Editing a nanobody against an insect galactosyltransferase domain protein

The target is a galactosyltransferase C-terminal domain-containing protein from the insect group Endopterygota, and the sequence may be just one domain of it. The site spans helices and loops, mixing aromatic and aliphatic side chains with charged ones, many of them lysine or arginine.

Target sequence: MHDVDLLPLNDNLRYEFPENGPLHISGPEYHPKYHYAAFIGGILLLRMEHFEQLNGMSNRYWGWGLEDDEFYVRIKEAGLEVSRPKNITTGTNNTFLHVHDRVHRRRDTTKCFNQREITRKRDRETGLSTLKYAIHSRRELTVDGVPVTVLNVDLFCDKQKTPWCECETKSENVSEKIPKKKWPPVKL

Starting nanobody: EVQLVESGGGLVQPGGSLRLSCAASGYTEDIFFQGWYRQAPGKGREFVAAILVFGFTNYADSVKGRFTISRDNSKNTVYLQMNSLRAEDTAVYYCAALGFDDISYFYWGQGTQVTVSS

Predicted structure:
Amino acid sequence: MHDVDLLPLNDNLRYEFPENGPLHISGPEYHPKYHYAAFIGGILLLRMEHFEQLNGMSNRYWGWGLEDDEFYVRIKEAGLEVSRPKNITTGTNNTFLHVHDRVHRRRDTTKCFNQREITRKRDRETGLSTLKYAIHSRRELTVDGVPVTVLNVDLFCDKQKTPWCECETKSENVSEKIPKKKWPPVKL
Amino acid sequence: EVQLVESGGGLVQPGGSLRLSCAASGYTEDIFFQGWYRQAPGKGREFVAAILVFGFTNYADSVKGRFTISRDNSKNTVYLQMNSLRAEDTAVYYCAALGFDDISYFYWGQGTQVTVSS
């Protein structure tokens, strides 16, 4: 699984086969933005059998974020060990380029109220076994001699199970911004 | 915003025990991650243990089996039970938290000194 807007900059960073468990390529020591020890997002390699064992990712996350954090807990509860690249010296600034065009692709980071509650209660019910989608189109492309399959899918919004699947922006009140105290950088 | 206050540090002999407390106040419903980092003299700050909003715990390898993190939701307080203390555990212990609103920024306590010495 690979975020499309995260580009590797270090030639020594290898996408090795994840023989013994999930391999988190964009670890907290290397990701440009996220540095907490439980962070599993960005680029994660795992065996298909492990993805199936975990029942994939939760279907209950429709707003921004937390779907990867739920997946982290699935990994740990299954007793799988997350590995990360070692001896990469380029740090959080020079290992990956986060390519996001804010002018043409506005980022909606608003969380729906449901997402915090889903996260607190956990989702042990949904995943591969409950996934509902339809294939809208399938295209075969060749990019620099490499075959690429593109699937365009339609997702189904079940308002009884995922009532905020069309997360509407609540009226935003101007909140008082409290200055955050920053401490020296955390060594990971 | 979230404020963190640590307590329970002190001087202890090797093989002894201490219990650290981290009380959270303010917008505590925003807390996604709360845990402990430590900084030994002349070293960088390192991860010790954390508890996620899911209730899942995470430990550094150096403390697994000796340290236990727990949470009292009624008091918004996270505890670090430190057993079988070693000289290498001597550090300033900092409580840390991440909020749901921005998981890219840590809130820090002021730190509490733990000294393991005979």
């Amino acid at each position: 699984m690979h975020d499309v807007d995260l580009l590797p900059l270090n030639d020594n960073l290898r996408y090795e086969f994840p023989e013994n468990g999930p391999l988190h390529i964009s670890g907290p020591e290397y990701h440009p933005k996220y540095h907490y020890a439980a962070f599993i997002g960005g680029i994660l390699l795992l065996r298909m059998e492990h993805f199936e064992q975990l029942n994939g990712m939760s279907n209950r996350y429709w707003g921004w974020g937390l779907e990867d954090d739920e997946f982290y807990v699935r990994i740990k509860e299954a007793g799988l060990e997350v590995s990360r690249p070692k001896n990469i010296t380029t740090g959080t600034n020079n290992t990956f380029l986060h390519v996001h065009d804010r002018v043409h692709r506005r980022r909606d980071t608003t969380k729906c109220f449901n997402q915090r509650e889903i996260t607190r209660k956990r989702d042990r019910e949904t995943g591969l076994s409950t996934l509902k989608y339809a294939i809208h189109s399938r295209r075969e492309l060749t990019v620099d001699g490499v075959p690429v399959t593109v699937l365009n899918v339609d997702l189904f919004c079940d308002k009884q199970k995922t009532p905020w699947c069309e997360c509407e922006t609540k009226s935003e009140n101007v909140s008082e911004k409290i200055p955050k105290k920053k401490w020296p950088p955390v060594k990971l | 915003e979230v404020q963190l206050v640590e307590s329970g540090g002190g001087l202890v002999q090797p093989g002894g025990s201490l219990r650290l407390s981290c009380a959270a106040s303010g917008y505590t419903e925003d807390i996604f991650f709360q845990g402990w980092y430590r900084q030994a003299p002349g070293k960088g700050r390192e991860f010790v243990a954390a508890i996620l909003v899911f209730g899942f715990t995470n430990y550094a390898d150096s403390v697994k089996g000796r340290f236990t993190i727990s949470r009292d939701n009624s008091k918004n307080t996270v505890y670090l039970q430190m057993n079988s203390l070693r000289a290498e555990d001597t550090a300033v212990y900092y409580c840390a938290a991440l909020g749901f609103d921005d998981i890219s920024y840590f809130y820090w306590g002021q730190g509490t000194q733990v000294t393991v010495s005979s």

Structures and effects on binding are all computed, judged from predicted interfaces rather than measured. Numbering runs sequentially along each chain, without an antibody scheme, and CDR1 to CDR3 are the nanobody's binding loops. Each design edits the parent, meaning the best nanobody so far, and is compared with it. Residues belong to the nanobody unless marked as the target's.

1. What does Leu98Gly/Ser104Tyr do in CDR3? Result: A large predicted loss. In the parent, Leu98 rests on target Tyr36, and Ser104 lies against target Lys33 and Tyr34. The edits strip one side chain and enlarge the other, possibly causing a gap or crowding, but the design has no reliable pose in which to check.

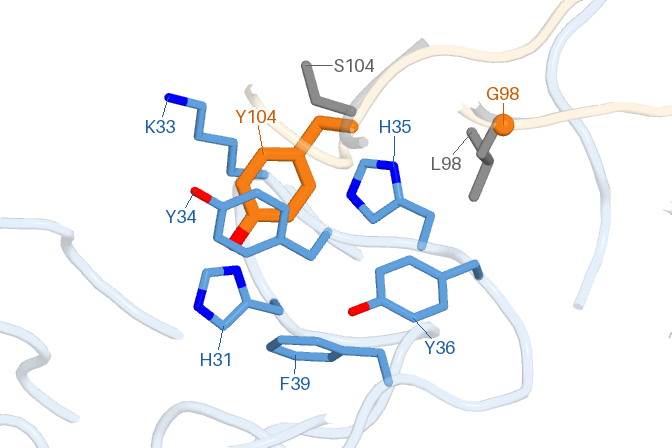
Leu98Gly/Ser104Tyr laid onto the parent's pose near target Lys33, Tyr34 and Tyr36, with old side chains gray, new ones orange and target residues blue. Each close-up shows one of several predicted models, with close polar atoms joined by dashes; a bond that most other predictions lack is treated as absent in the text.

2. How does Phe32Tyr/Phe56Leu fare? Result: It ranks worse. The parent's Phe32, in CDR1, touches target Tyr36, Leu66 and Asp69, while Phe56, in CDR2, covers target Val73 and Lys76. The new design cannot be placed with confidence. Either the added hydroxyl or the lost ring might disturb this packing.

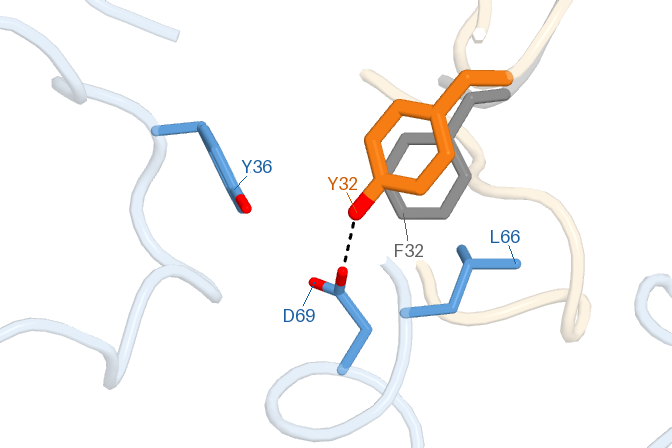
Phe32Tyr beside target Tyr36, Leu66 and Asp69.

3. What follows from Phe32Leu/Phe54Gly? Result: The design comes out far behind in the prediction. It gives up the CDR1 ring beside target Tyr36 and a CDR2 ring that meets target Asp69, Glu70, Val73, Thr119 and Arg122. No dependable pose emerges, and the effects of the two edits cannot be separated.

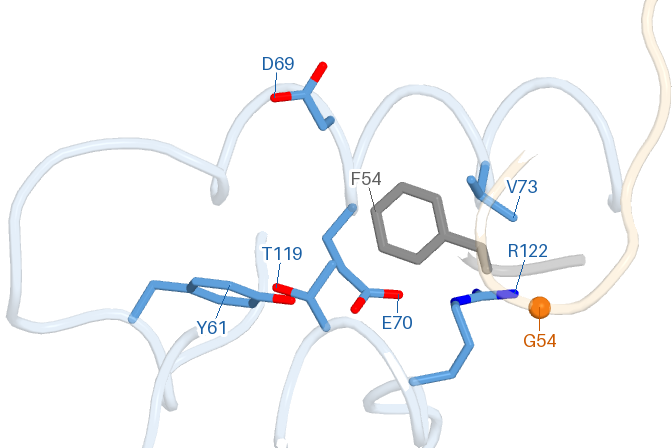
Phe54Gly laid onto the parent's pose near target Asp69, Glu70, Val73, Thr119 and Arg122.

4. What about Phe54Gly/Phe56Leu, both in CDR2? Result: This ranks far worse. Both of the parent's rings touch target Val73, on a helix. Removing them together may leave too little nonpolar cover there, although the new placement is too uncertain to show it.

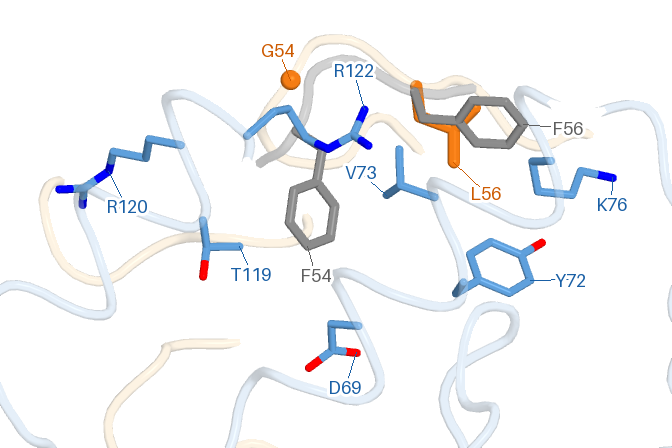
Phe54Gly/Phe56Leu with target Asp69, Val73, Lys76 and Thr119.

5. How does Asn58Leu/Ser104Asp compare? Result: A predicted gain, and this design becomes the parent. In CDR2, position 58 trades a hydrogen bond to target Tyr72 for nonpolar contact with target Ala37. In CDR3, Asp104 stays against target Lys33 and Tyr34 and adds a salt bridge to target Lys182, so an acid plausibly suits these lysine-bearing loops. Either edit could supply the gain, which comes despite Phe100 losing its backbone hydrogen bond to target Lys111 and its contact with target Arg116.

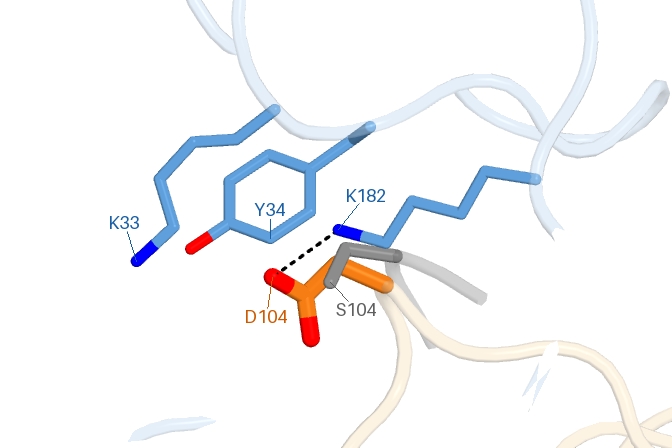
Ser104Asp with target Lys33, Tyr34 and Lys182.

6. What happens with Glu29Arg/Phe54Gly? Result: It comes out behind in the prediction. The parent's Glu29, in CDR1, makes a backbone hydrogen bond to target Arg120. Arg29 forms a salt bridge with target Glu117 but also lies against target Arg120, where like charges may repel. Gly54 keeps none of the ring's steady contacts, and the nanobody shifts, parting Phe33 from target Tyr36.

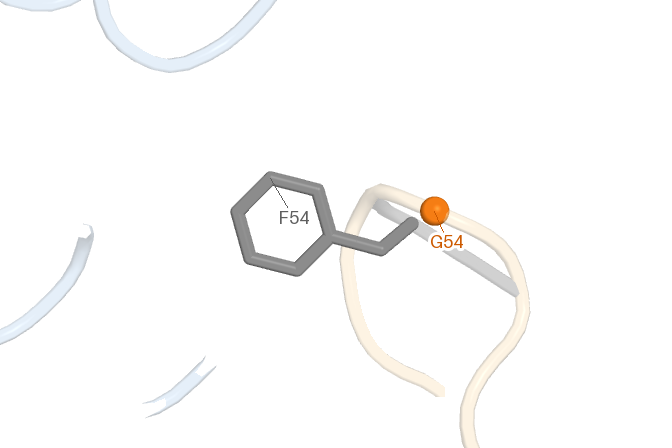
Phe54Gly with the parent laid onto the new pose, and no target residue near enough to draw.

7. What is the effect of Ile31Ser/Phe33Glu in CDR1? Result: The predicted loss is large. In the parent, Ile31 makes a backbone hydrogen bond to target Arg120, and Phe33 sits on target Tyr36 and Ala37. A charged glutamate is probably a poor substitute on that largely nonpolar patch, but no trustworthy pose is found, and Ser31 may contribute.

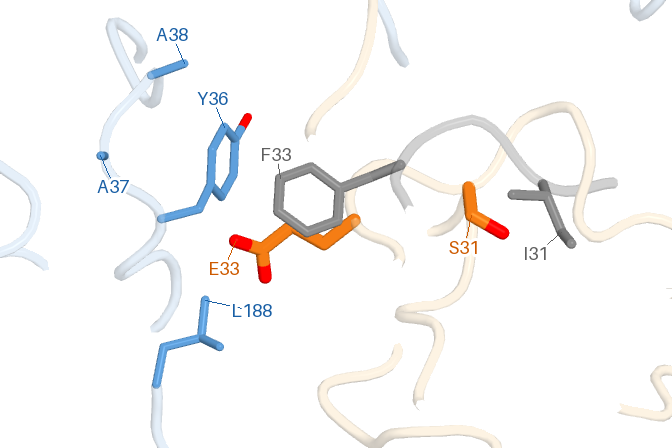
Ile31Ser/Phe33Glu with target Tyr36, Ala37 and Ala38.

8. Where does Ile31Gln/Leu58Phe land? Result: Far behind the parent in the prediction. Gln31 has no lasting target contact, while the larger Phe58 meets target Ala38, Tyr72 and Lys76 instead of Ala37. The pose moves: the backbone hydrogen bonds from positions 29 and 31 to target Arg120 disappear, and Asp30 switches its salt bridge from target Arg116 to Arg120. This disturbance of CDR1 may outweigh the new ring contacts.

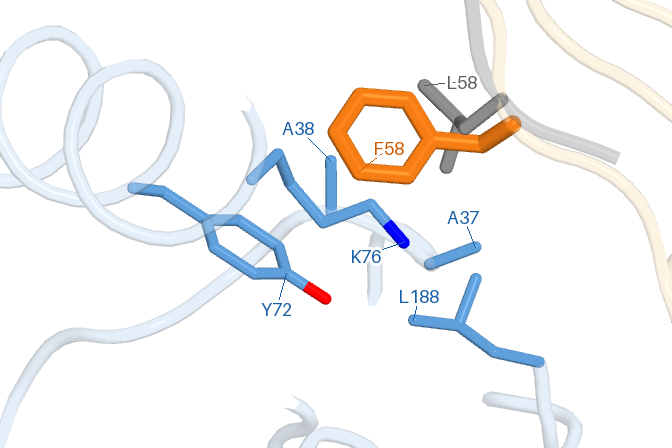
Leu58Phe among target Ala37, Ala38, Tyr72 and Lys76.

9. How does Phe32Leu/Leu58Phe do? Result: It ranks far worse. The parent holds Phe32 against target Tyr36 and Leu66, and Leu58 against target Ala37, whereas the new design has no convincing placement. Every design that replaces Phe32 has fallen behind, suggesting that a plain aromatic ring fits there, though each also carries a second edit.

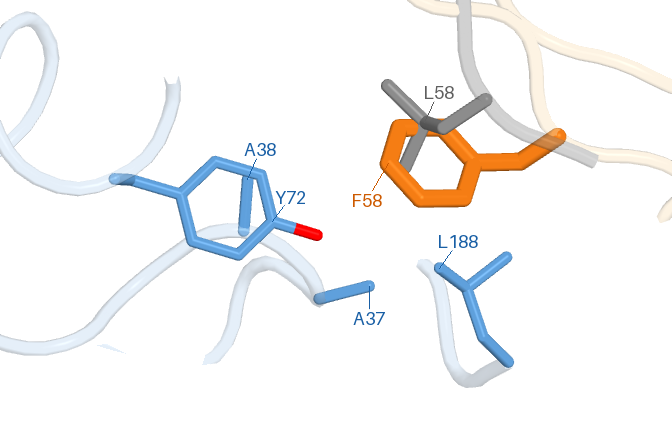
Leu58Phe near target Ala37, Ala38, Tyr72 and Leu188.

10. What does Gln34Asn/Ile103Leu change? Result: The design ranks better, and both edits carry forward. Position 34, in CDR1, makes no steady target contact before or after. In CDR3, Ile103 touches target Tyr34, Tyr36 and Trp64, of which Leu103 keeps only Tyr34. Elsewhere Phe100 regains target Arg116, and Asp30 forms a salt bridge to target Arg120 as Glu29 loses its backbone bond there. The edited residues' own contacts do not explain the gain, which may be indirect.

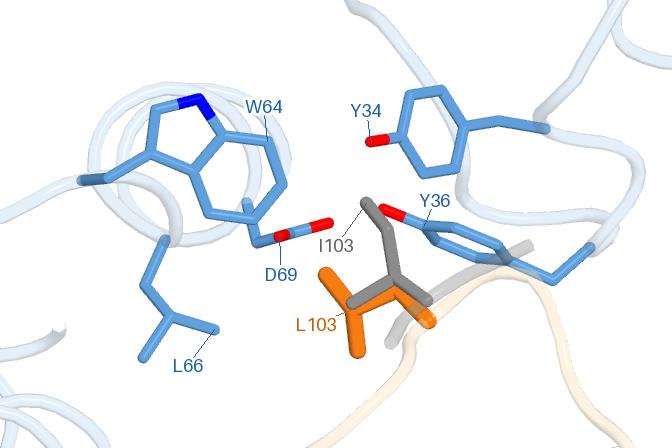
Ile103Leu with target Tyr34, Tyr36 and Trp64.

11. What comes of Leu103Val/Phe106Ile in CDR3? Result: A predicted loss. Val103 still meets target Tyr34, but where Phe106 rests on target Tyr36, Ile106 only grazes target His35 and Tyr36. Phe100 also parts from target Arg116. Lost aromatic packing is a plausible cause, though the shorter Val103 may matter too.

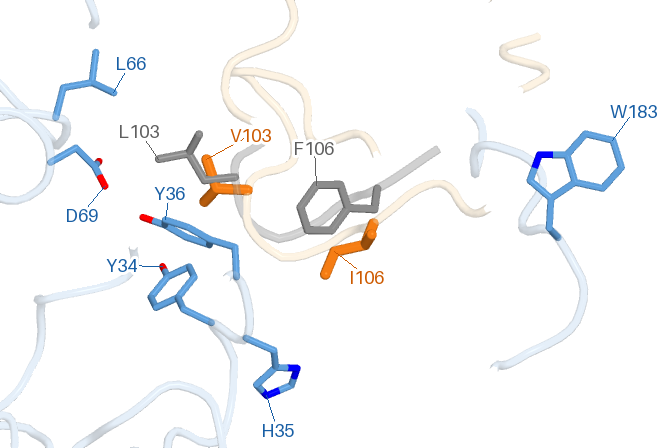
Leu103Val/Phe106Ile with target Tyr34, His35, Tyr36 and Trp183.

12. How does Asp30Ser/Asp102Phe rank? Result: Worse than the parent. In CDR1, the Asp30 salt bridge to target Arg120 becomes a hydrogen bond from serine. In CDR3, Asp102 pairs with target Lys180, whereas Phe102 lies against target Val174 and Ser175. Removing acids that face basic residues may cost more than is returned by the new packing, which includes framework contacts with target Trp183 and Val186.

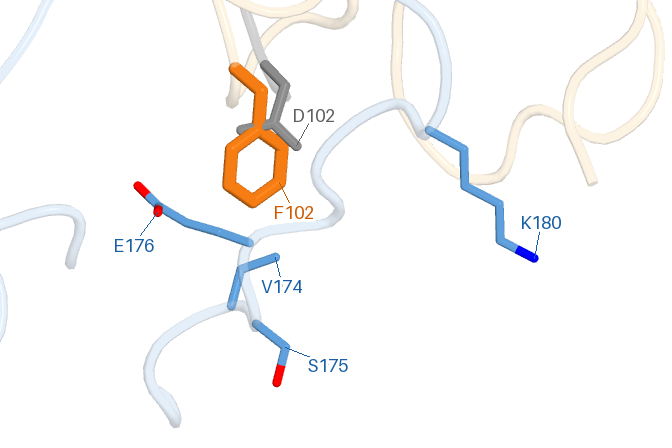
Asp102Phe with target Val174, Ser175, Glu176 and Lys180.

13. What does Phe56Gln/Leu103Phe bring? Result: A large predicted loss. Polar Gln56 keeps the old ring's contact with target Val73 but not Lys76. Phe103 leaves target Tyr34 for Tyr36, Leu66 and Asp69, while Phe32 loses target Tyr36. The bulkier residue at 103 may be competing for Phe32's space, but neither edit is tested alone.

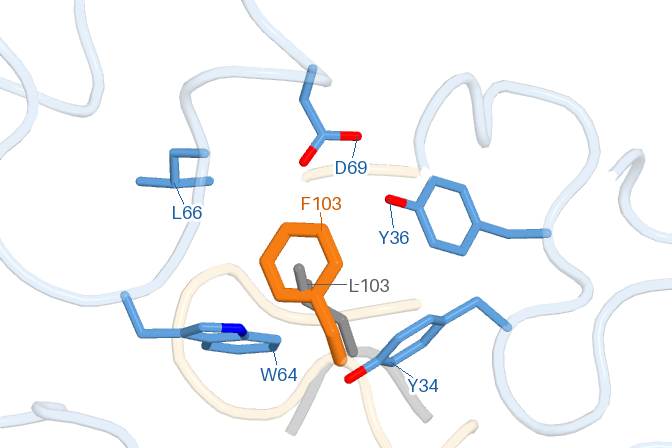
Leu103Phe among target Tyr34, Tyr36, Leu66 and Asp69.

14. How does Leu98Glu/Asp102Tyr turn out? Result: It falls far behind in the prediction. Glu98 still touches target Tyr36, but puts a charge where leucine offers a nonpolar surface. Tyr102 exchanges the salt bridge to target Lys180 for contact with target Glu176. Either change might drive the accompanying shift in pose, which takes Phe33 off target Ala37.

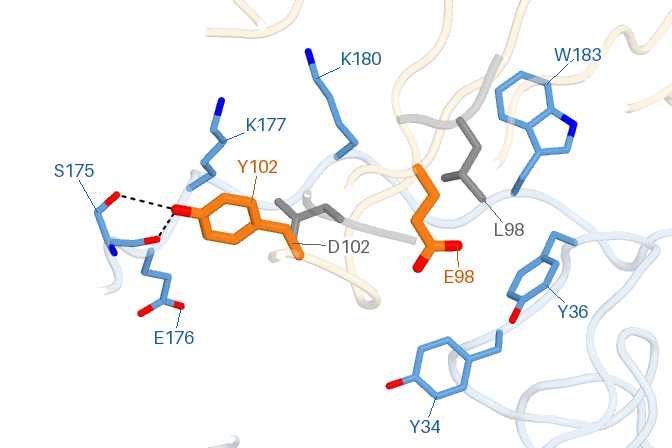
Leu98Glu/Asp102Tyr with target Tyr36, Glu176 and Lys180.

15. What happens with Phe54Gly/Leu98Val? Result: The design comes out far ahead in the prediction and becomes the parent. Val98 keeps the contact with target Tyr36, while Gly54 gives up the ring's broad packing and merely brushes target Thr119 and Arg120. CDR1 gains a hydrogen bond from Tyr27 to target Arg116, a backbone bond from Glu29 to target Arg120, and contact between Phe33 and target Ala38, although Asp30 loses its salt bridge to target Arg120. The smaller residues may let CDR1 settle more favorably. Phe54Gly also appears in designs 3, 4 and 6, which all lose, so the gain may owe to Val98 or to the combination.

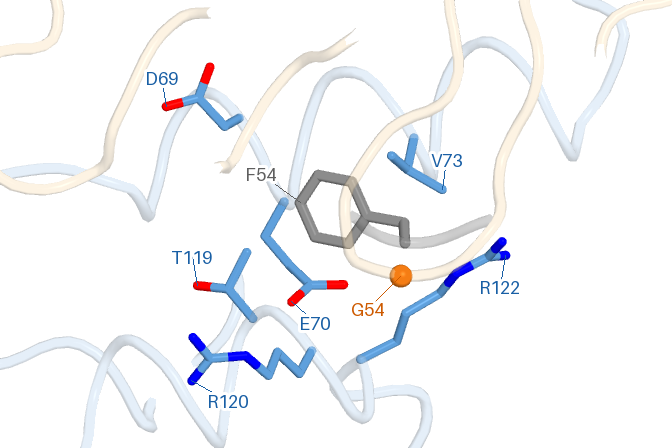
Phe54Gly with target Asp69, Val73, Thr119 and Arg120.

Design 15 is the best overall and ranks far better than the start, with a confidently predicted interface. It carries Gln34Asn/Phe54Gly/Asn58Leu/Leu98Val/Ile103Leu/Ser104Asp.

Final nanobody: EVQLVESGGGLVQPGGSLRLSCAASGYTEDIFFNGWYRQAPGKGREFVAAILVGGFTLYADSVKGRFTISRDNSKNTVYLQMNSLRAEDTAVYYCAAVGFDDLDYFYWGQGTQVTVSS

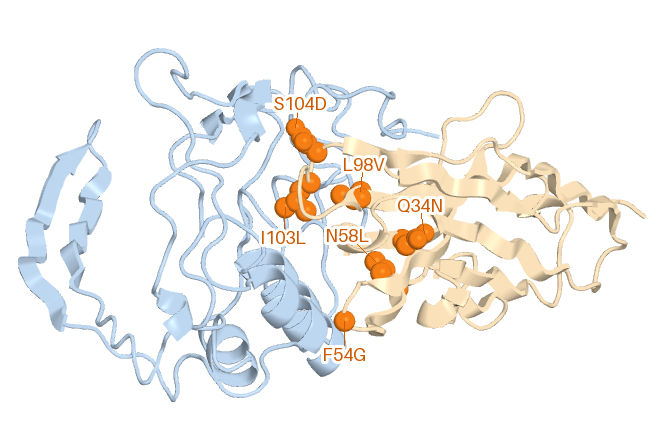
The whole final complex, with the target pale blue, the nanobody pale orange and side chains that differ from the start as orange spheres.

What does this target want from a binder? Because the edits come in pairs, preferences at single positions are inferences. The predictions favor a nonpolar cluster around target Tyr36, with phenylalanine at binder positions 32, 33 and 106 and an aliphatic side chain such as valine at 98. Beside it, they favor leucine at 103 against target Tyr34, Trp64 and Leu66, leucine at 58 against target Ala37, Ala38 and Tyr72, and phenylalanine at 56 over target Val73 and Lys76. Position 54 needs no ring, at least alongside Val98.

Around that cluster, the predictions favor acidic and hydrogen-bonding partners for the target's basic residues. Asp30, Asp101 and Tyr27 engage target Arg116, Glu29 makes its backbone bond to target Arg120, Asp102 now pairs with target Lys177, and Asp104 lies by target Lys33. They disfavor designs that put charge into the nonpolar cluster, strip position 98 to glycine, enlarge 58 or 103 to phenylalanine, or replace the acids at 29, 30 and 102.